Mutating a nanobody against a nucleotidyltransferase domain-containing protein

Our target is a nucleotidyltransferase domain-containing protein from the Terrabacteria group.

Its sequence, possibly just one domain: MNRDHLAAEPVLALLGMRRTLARRLTSALEEWGVQPCHASLFGSASRGDGGTDGDIDVFLVRPPGLDAEAPGWRSDVDALSAAVLRWTGNRAGIAEVSLGDVHRLKRERPPIVENLERDAITLVGIDVHRLFAAAEG

Our starting nanobody, numbered sequentially: DVQLVESGGGVVQPGGSLRLSCVASGYISSFLGIGWYRQAPGKEREKVAHIFLLGYLYYADSAKGRFTISRDESKNTVYLQMNSLRPEDTAAYYCRAERLGSSRDYWGQGTLVTVSS

Modelled complex:
């Protein structure tokens, strides 16, 4: 009896932590000088590479025309990574891409796309399911 | 510009093993994906195994359970461990990289794997 209840608690606690982290990330992202086209939080449970610290992943899409090395943008990304480390004790995996990279991901649909569609919590910008939706032709 | 150099190919009997290496001239963490394709004589090139952003993996059905892709970021190297090799694994194996922010693919020169008795 208590065993079934206790088994349910770890799942609920994990979901609560992800929601809290998503709220903190969203608040931080809203302070950025240049807003991404999309940012989402997703897990690394299905990465398959055997990494030890990858439960916290952020998918980040730069807006069109932004230089990836723009100092304000780099500073904001670095600060976000540092904030996650302070909040959780785990480094964040940040997958930063351009819109052109998104187009390639839509076409090729590697495993990261399926994981994003299944697991991601959209923080800012275009919702993850709309980001990868097939174009109507 | 990115250069990819493969090594580790050779001749092996069925059931044997080989480890392929691909050394990249740039940071492999800056790639959208990096991994292995192969082309057997008279056949089209096929994707075998790839590592994508944040370590997400792909394996072709023909490779699952027998091949393992891995990376060593300190050496800018991607490996393909190939076990339980079969004659149908005979092919030229090519390293391919997809760089972030570029539409360009980068390919190595290839390394030949021959599985024969």
């Amino acid at each position: 009896m208590n065993r079934d209840h206790l088994a349910a608690e770890p799942v609920l606690a994990l979901l609560g932590m992800r929601r809290t982290l998503a709220r903190r990330l969203t608040s931080a992202l809203e302070e950025w000088g240049v807003q991404p086209c999309h940012a989402s939080l997703f897990g690394s449970a299905s990465r398959g590479d055997g990494g030890t610290d990858g439960d916290i992943d952020v998918f980040l899409v730069r807006p069109p025309g932004l230089d990836a090395e723009a100092p304000g943008w780099r500073s904001d990304v670095d600060a976000l990574s540092a904030a996650v480390l302070r909040w959780t004790g785990n480094r964040a995996g940040i997958a930063e891409v351009s819109l052109g990279d998104v187009h390639r991901l839509k076409r090729e649909r590697p495993p990261i796309v399926e994981n994003l569609e299944r697991d991601a919590i959209t923080l800012v910008g275009i919702d993850v399911h709309r980001l990868f939706a097939a174009a109507e032709g | 510009d990115v250069q990819l150099v493969e090594s580790g190919g050779g001749v092996v009997q069925p059931g044997g093993s080989l480890r392929l290496s691909c050394v990249a001239s740039g940071y492999i963490s800056s790639f959208l994906g990096i991994g292995w394709y192969r082309q057997a004589p008279g056949k089209e090139r096929e994707k075998v195994a790839h590592i994508f952003l944040l370590g997400y993996l792909y394996y072709a059905d023909s490779a699952k359970g027998r091949f393992t892709i891995s990376r060593d970021e300190s050496k800018n190297t991607v490996y393909l461990q190939m076990n339980s090799l079969r004659p149908e694994d005979t092919a030229a194996y090519y390293c391919r990289a997809e760089r972030l922010g570029s539409s360009r693919d980068y390919w190595g020169q290839g390394t030949l794997v021959t599985v024969s008795s």

Every structure and outcome here is a computed prediction, and no binding has been measured in the laboratory.

We begin with Y56T in the binder's CDR2 loop, where Tyr56 rests against the target's Phe42, Ser46, Arg47, Ile112 and Asn115. The mutation is predicted to be damaging. No reliable binding position emerges, probably because threonine is too short to span the surface the ring covers.

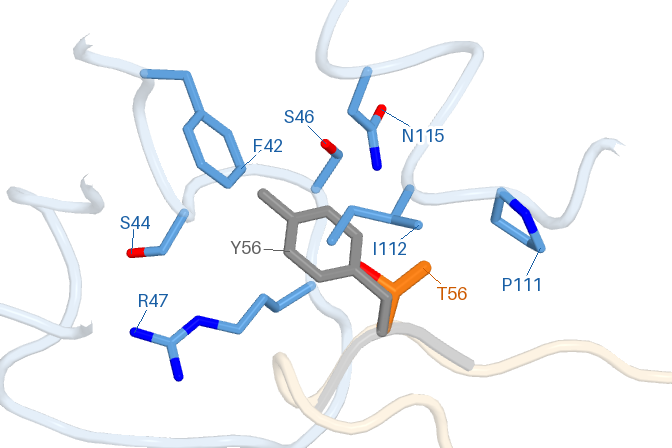
Y56T overlaid on the parent's pose, with the old side chain gray, the new one orange, and target residues, including Phe42 and Ile112, blue. The close-ups each come from a single predicted structure, whose polar contacts are dashed; the description keeps to bonds found in a majority of the models.

Next is L54F+S103G. The binder's Leu54 touches target Phe42, Asp57, Gly93 and Ala95 and has a backbone hydrogen bond to Arg47; its Ser103, in CDR3, has one to target Arg104. The pair comes out behind in the prediction. The binder's placement becomes uncertain, perhaps through crowding by phenylalanine or loosening of the loop by glycine.

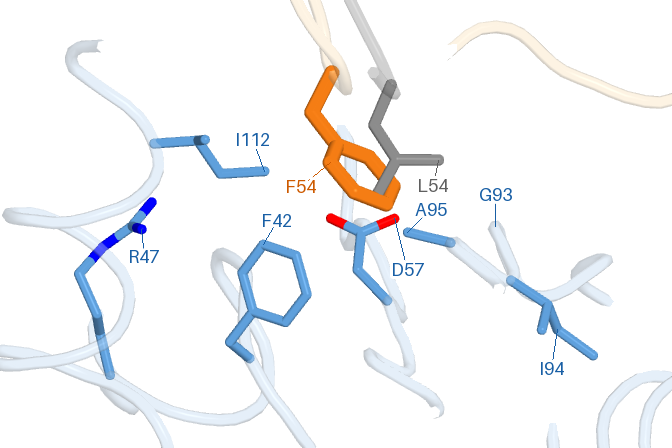
L54F beside target Phe42, Asp57 and Ala95.

With F52E, we replace a CDR2 ring lying against the target's Pro110 and Pro111. The prediction finds this damaging and gives no dependable complex. Aromatic rings stack well on prolines, and a charged glutamate is presumably a poor substitute.

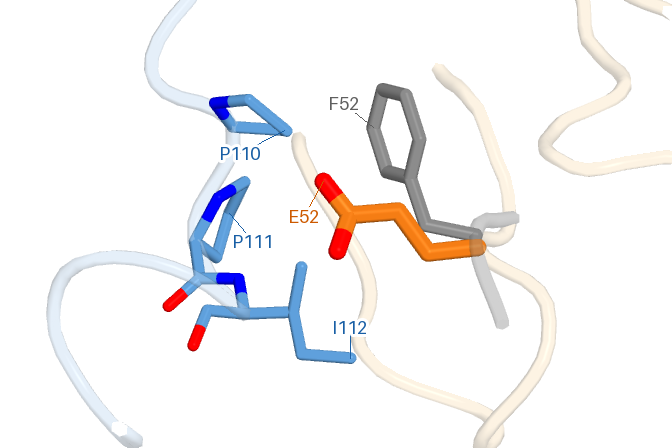
F52E on the parent's pose, near target Pro110 and Pro111.

L54V shortens the binder leucine that meets target Phe42, Asp57, Gly93 and Ala95. It falls behind in the prediction, with no settled docking. Valine is also hydrophobic, so leucine's reach and shape appear to matter.

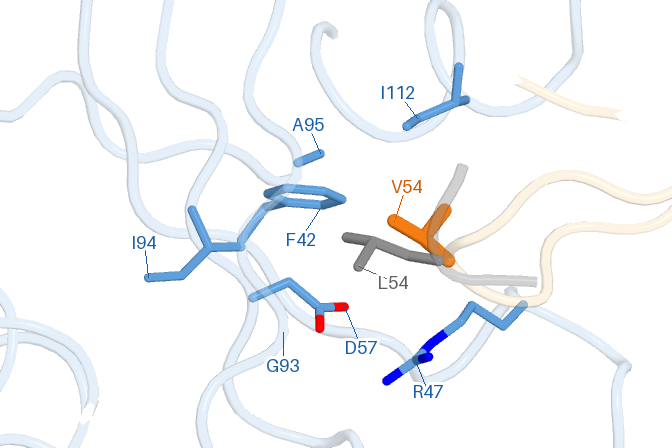
L54V on the parent's pose, among target Phe42, Gly93 and Ala95.

Now consider L32W+L100Y. In CDR1, Leu32 contacts the target's Arg104 and Leu105, while CDR3's Leu100 only grazes target Glu96, Val97 and Asp101. Together the mutations are predicted to be damaging, so the starting nanobody remains the parent sequence. The variant cannot be placed reliably; either large ring might be too bulky.

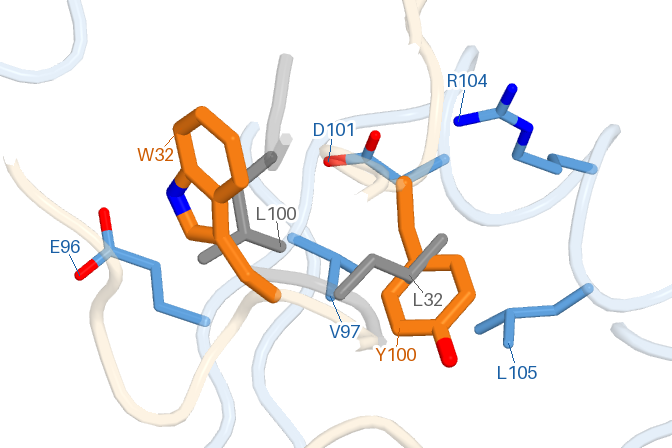
L32W+L100Y on the parent's pose, with target Glu96, Asp101 and Arg104.

E98L+R104K changes CDR3. The binder's Glu98 lies against target Arg104 and near the like charge of target Glu108, while the binder's own Arg104 just brushes its namesake on the target. This step comes out far ahead in the prediction and becomes the parent sequence.

The new Leu98 touches both target Arg104 and Glu108, whereas the new Lys104 stays marginal. Elsewhere, binder Lys47 gains a salt bridge to target Glu108, and binder Ser103 loses its hydrogen bond. Leucine plausibly removes a repulsion while resting on the carbon stems of two charged side chains, although neither mutation is tested alone.

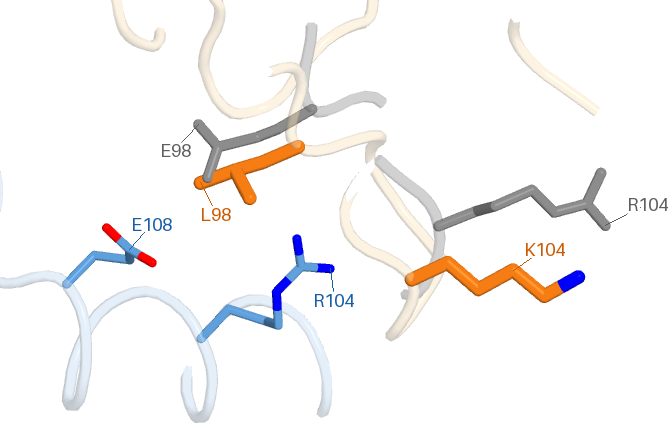
E98L+R104K facing target Arg104 and Glu108.

On this background we apply L54F+S103G. Binder Leu54 now contacts target Arg47, Asp57, Gly93 and Ala95, and binder Ser103 hardly reaches target Arg104. The predicted effect is severely damaging, leaving no trustworthy arrangement. Since the serine's hydrogen bond is already gone, crowding at position 54 is a tempting explanation, but added loop flexibility remains possible.

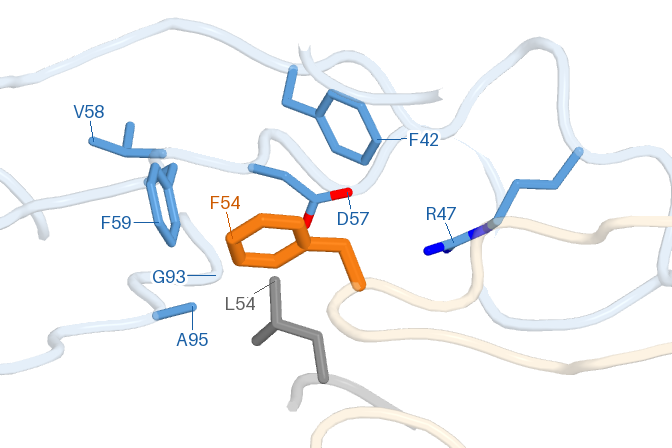
L54F with target Phe42, Asp57 and Phe59.

Y58D exchanges a CDR2 tyrosine that leans on the target's Pro111. It is predicted to be highly advantageous, and we carry it forward. Aspartate keeps the proline contact, while binder Lys47 loses its salt bridge and binder Phe52 leaves target Pro111. These contacts do not explain the gain.

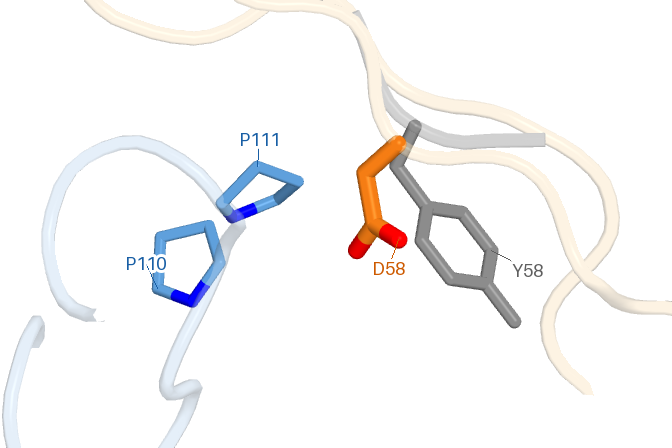
Y58D beside target Pro110 and Pro111.

In L54Y+S102H, we alter the leucine seated against target Arg47, Asp57, Gly93 and Ala95, and a CDR3 serine with a backbone hydrogen bond to target Arg104. The prediction puts this variant far behind, without a convincing binding position. Tyrosine may overfill a leucine-sized site, though histidine could also disturb CDR3.

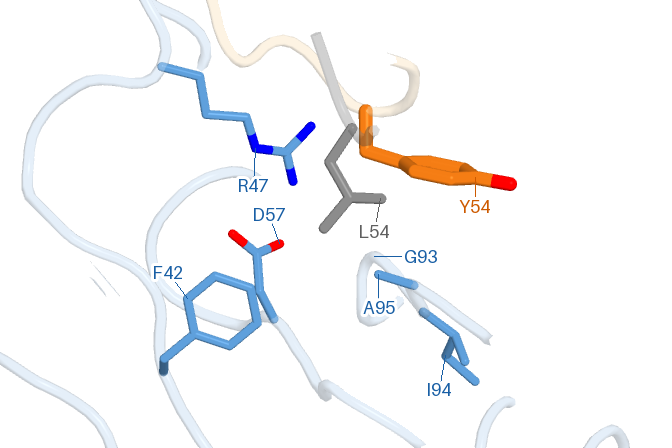
L54Y on the parent's pose, near target Arg47, Asp57 and Ala95.

D58G removes the binder side chain now touching target Pro111. The outcome is predicted to be damaging, so aspartate stays. Glycine makes only glancing contact with the proline. Of the residues tried here, aspartate may best combine some contact with little bulk, or its charge may help.

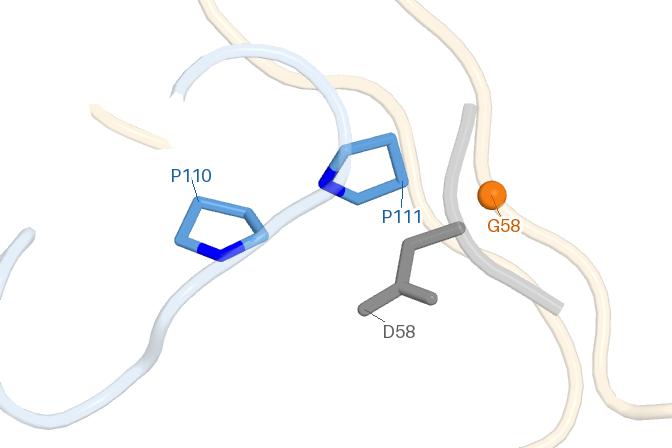
D58G next to target Pro110 and Pro111.

We turn to Y56E+L98R. Binder Tyr56 contacts target Phe42, Arg47, Ile112 and Asn115 and hydrogen-bonds to Asp57; binder Leu98 touches target Arg104 and Glu108. This combination lands far behind in the prediction, and its docking is uncertain. Losing the ring could be responsible, as could bringing a positive charge beside target Arg104.

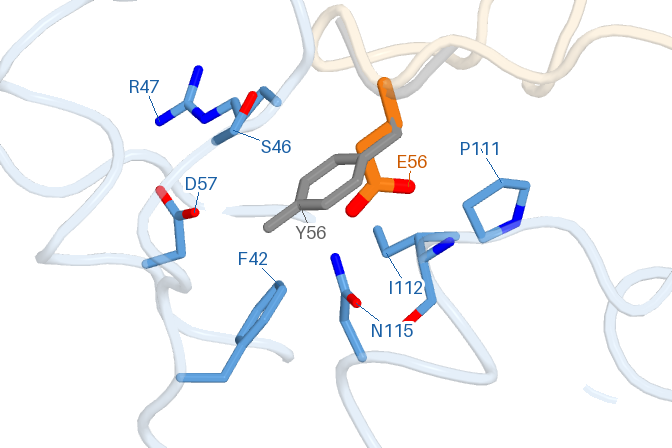
Y56E on the parent's pose, with target Phe42, Arg47 and Asp57.

Y56D changes that same tyrosine, with those same contacts, on its own. It is predicted to be very damaging. The aspartate merely skims target Ile112, suggesting that a short, charged group cannot cover this partly hydrophobic patch, even with the target's positive Arg47 nearby.

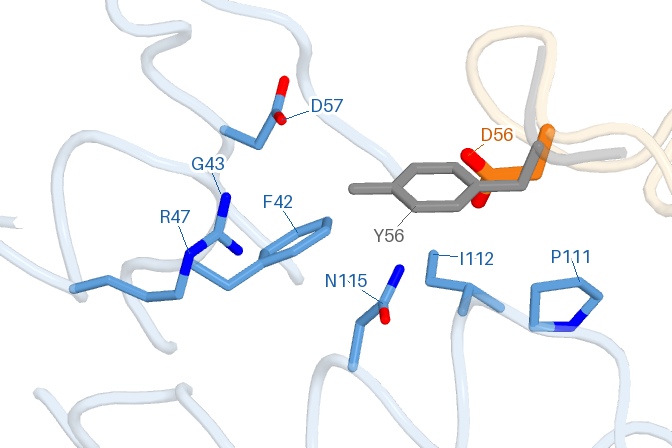
Y56D among target Phe42, Arg47 and Ile112.

Then comes L100K, at the CDR3 leucine that scarcely meets target Glu96, Val97 and Asp101. It comes out ahead in the prediction and joins the parent sequence. The lysine hydrogen-bonds to the backbone of target Glu96, so its long reach and polar tip probably suit this acidic edge better than leucine does.

Other contacts shift too: binder Leu32, Phe52 and Leu53 pick up target Asp101, Glu108 and Ile112, respectively, while binder Tyr56 loses its hydrogen bond to target Asp57.

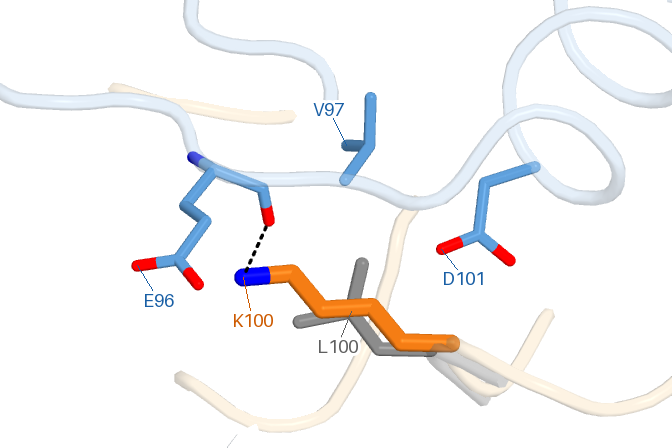
L100K beside target Glu96, Val97 and Asp101.

Y56L replaces the ring that now meets target Phe42, Arg47, Pro111 and Ile112 and both touches and hydrogen-bonds to Asn115. Here the prediction is strongly damaging, with no credible complex. Hydrophobicity alone seems insufficient: like threonine, glutamate and aspartate, leucine lacks tyrosine's broad, flat surface.

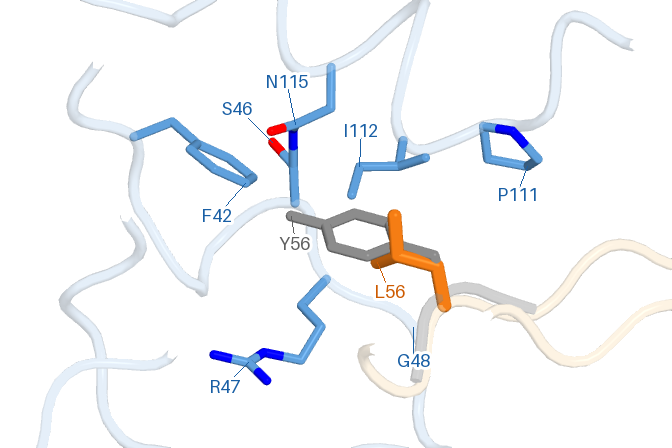
Y56L on the parent's pose, near target Phe42, Ile112 and Asn115.

F52I+D105V involves binder Phe52, which rests on target Glu108 and Pro110, and binder Asp105, which forms a salt bridge with target Arg104. The pair comes out far behind in the prediction. Isoleucine touches target Pro110 and Ile112, but valine finds no lasting partner. Binder Leu54 loses target Phe42, and binder Tyr56 leaves target Pro111 and moves its hydrogen bond from Asn115 to Asp57. The lost salt bridge and the rearranged CDR2 may both contribute.

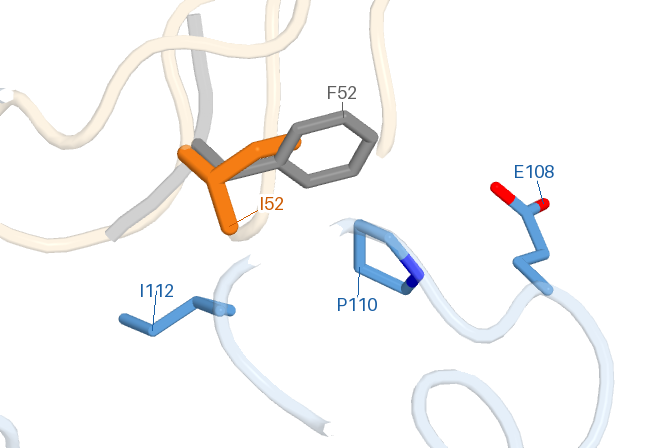
F52I with target Glu108, Pro110 and Ile112.

Our best design therefore carries Y58D+E98L+L100K+R104K. It comes out far ahead of the start in the prediction, with a confidently modelled interface.

Its sequence: DVQLVESGGGVVQPGGSLRLSCVASGYISSFLGIGWYRQAPGKEREKVAHIFLLGYLDYADSAKGRFTISRDESKNTVYLQMNSLRPEDTAAYYCRALRKGSSKDYWGQGTLVTVSS

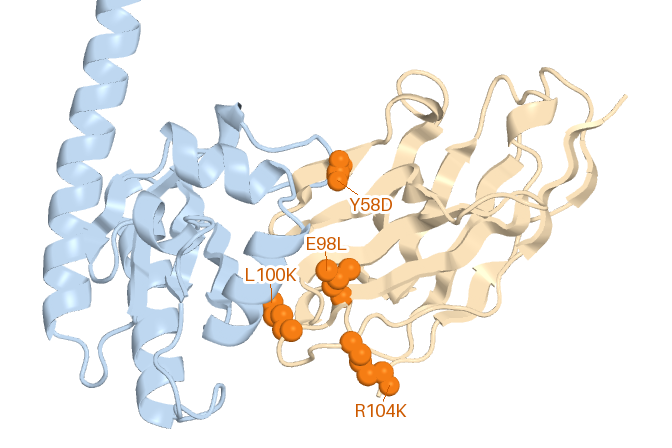
The final complex, with the target pale blue, the binder pale orange and the mutated side chains as orange spheres.

So what does this target want? The predictions favor a closely fitted CDR2: Tyr56 across the target's Phe42, Arg47, Ile112 and Asn115, Leu54 against target Gly93 and Ala95, and an aromatic Phe52 on target Pro110. At binder position 58, they prefer aspartate to tyrosine or glycine.

In CDR3, they favor a lysine at 100 that reaches the backbone of target Glu96, and an uncharged leucine at 98, introduced together with lysine at 104. The best model also keeps salt bridges from binder Arg96 to target Glu108 and from binder Asp105 to target Arg104.

The predictions argue against removing the rings at binder positions 52 and 56 or shortening the leucine at 54. More tentatively, because the evidence comes from paired mutations, they discourage aromatic bulk at 32, 54 and 100, arginine at 98, and giving up the acid at 105.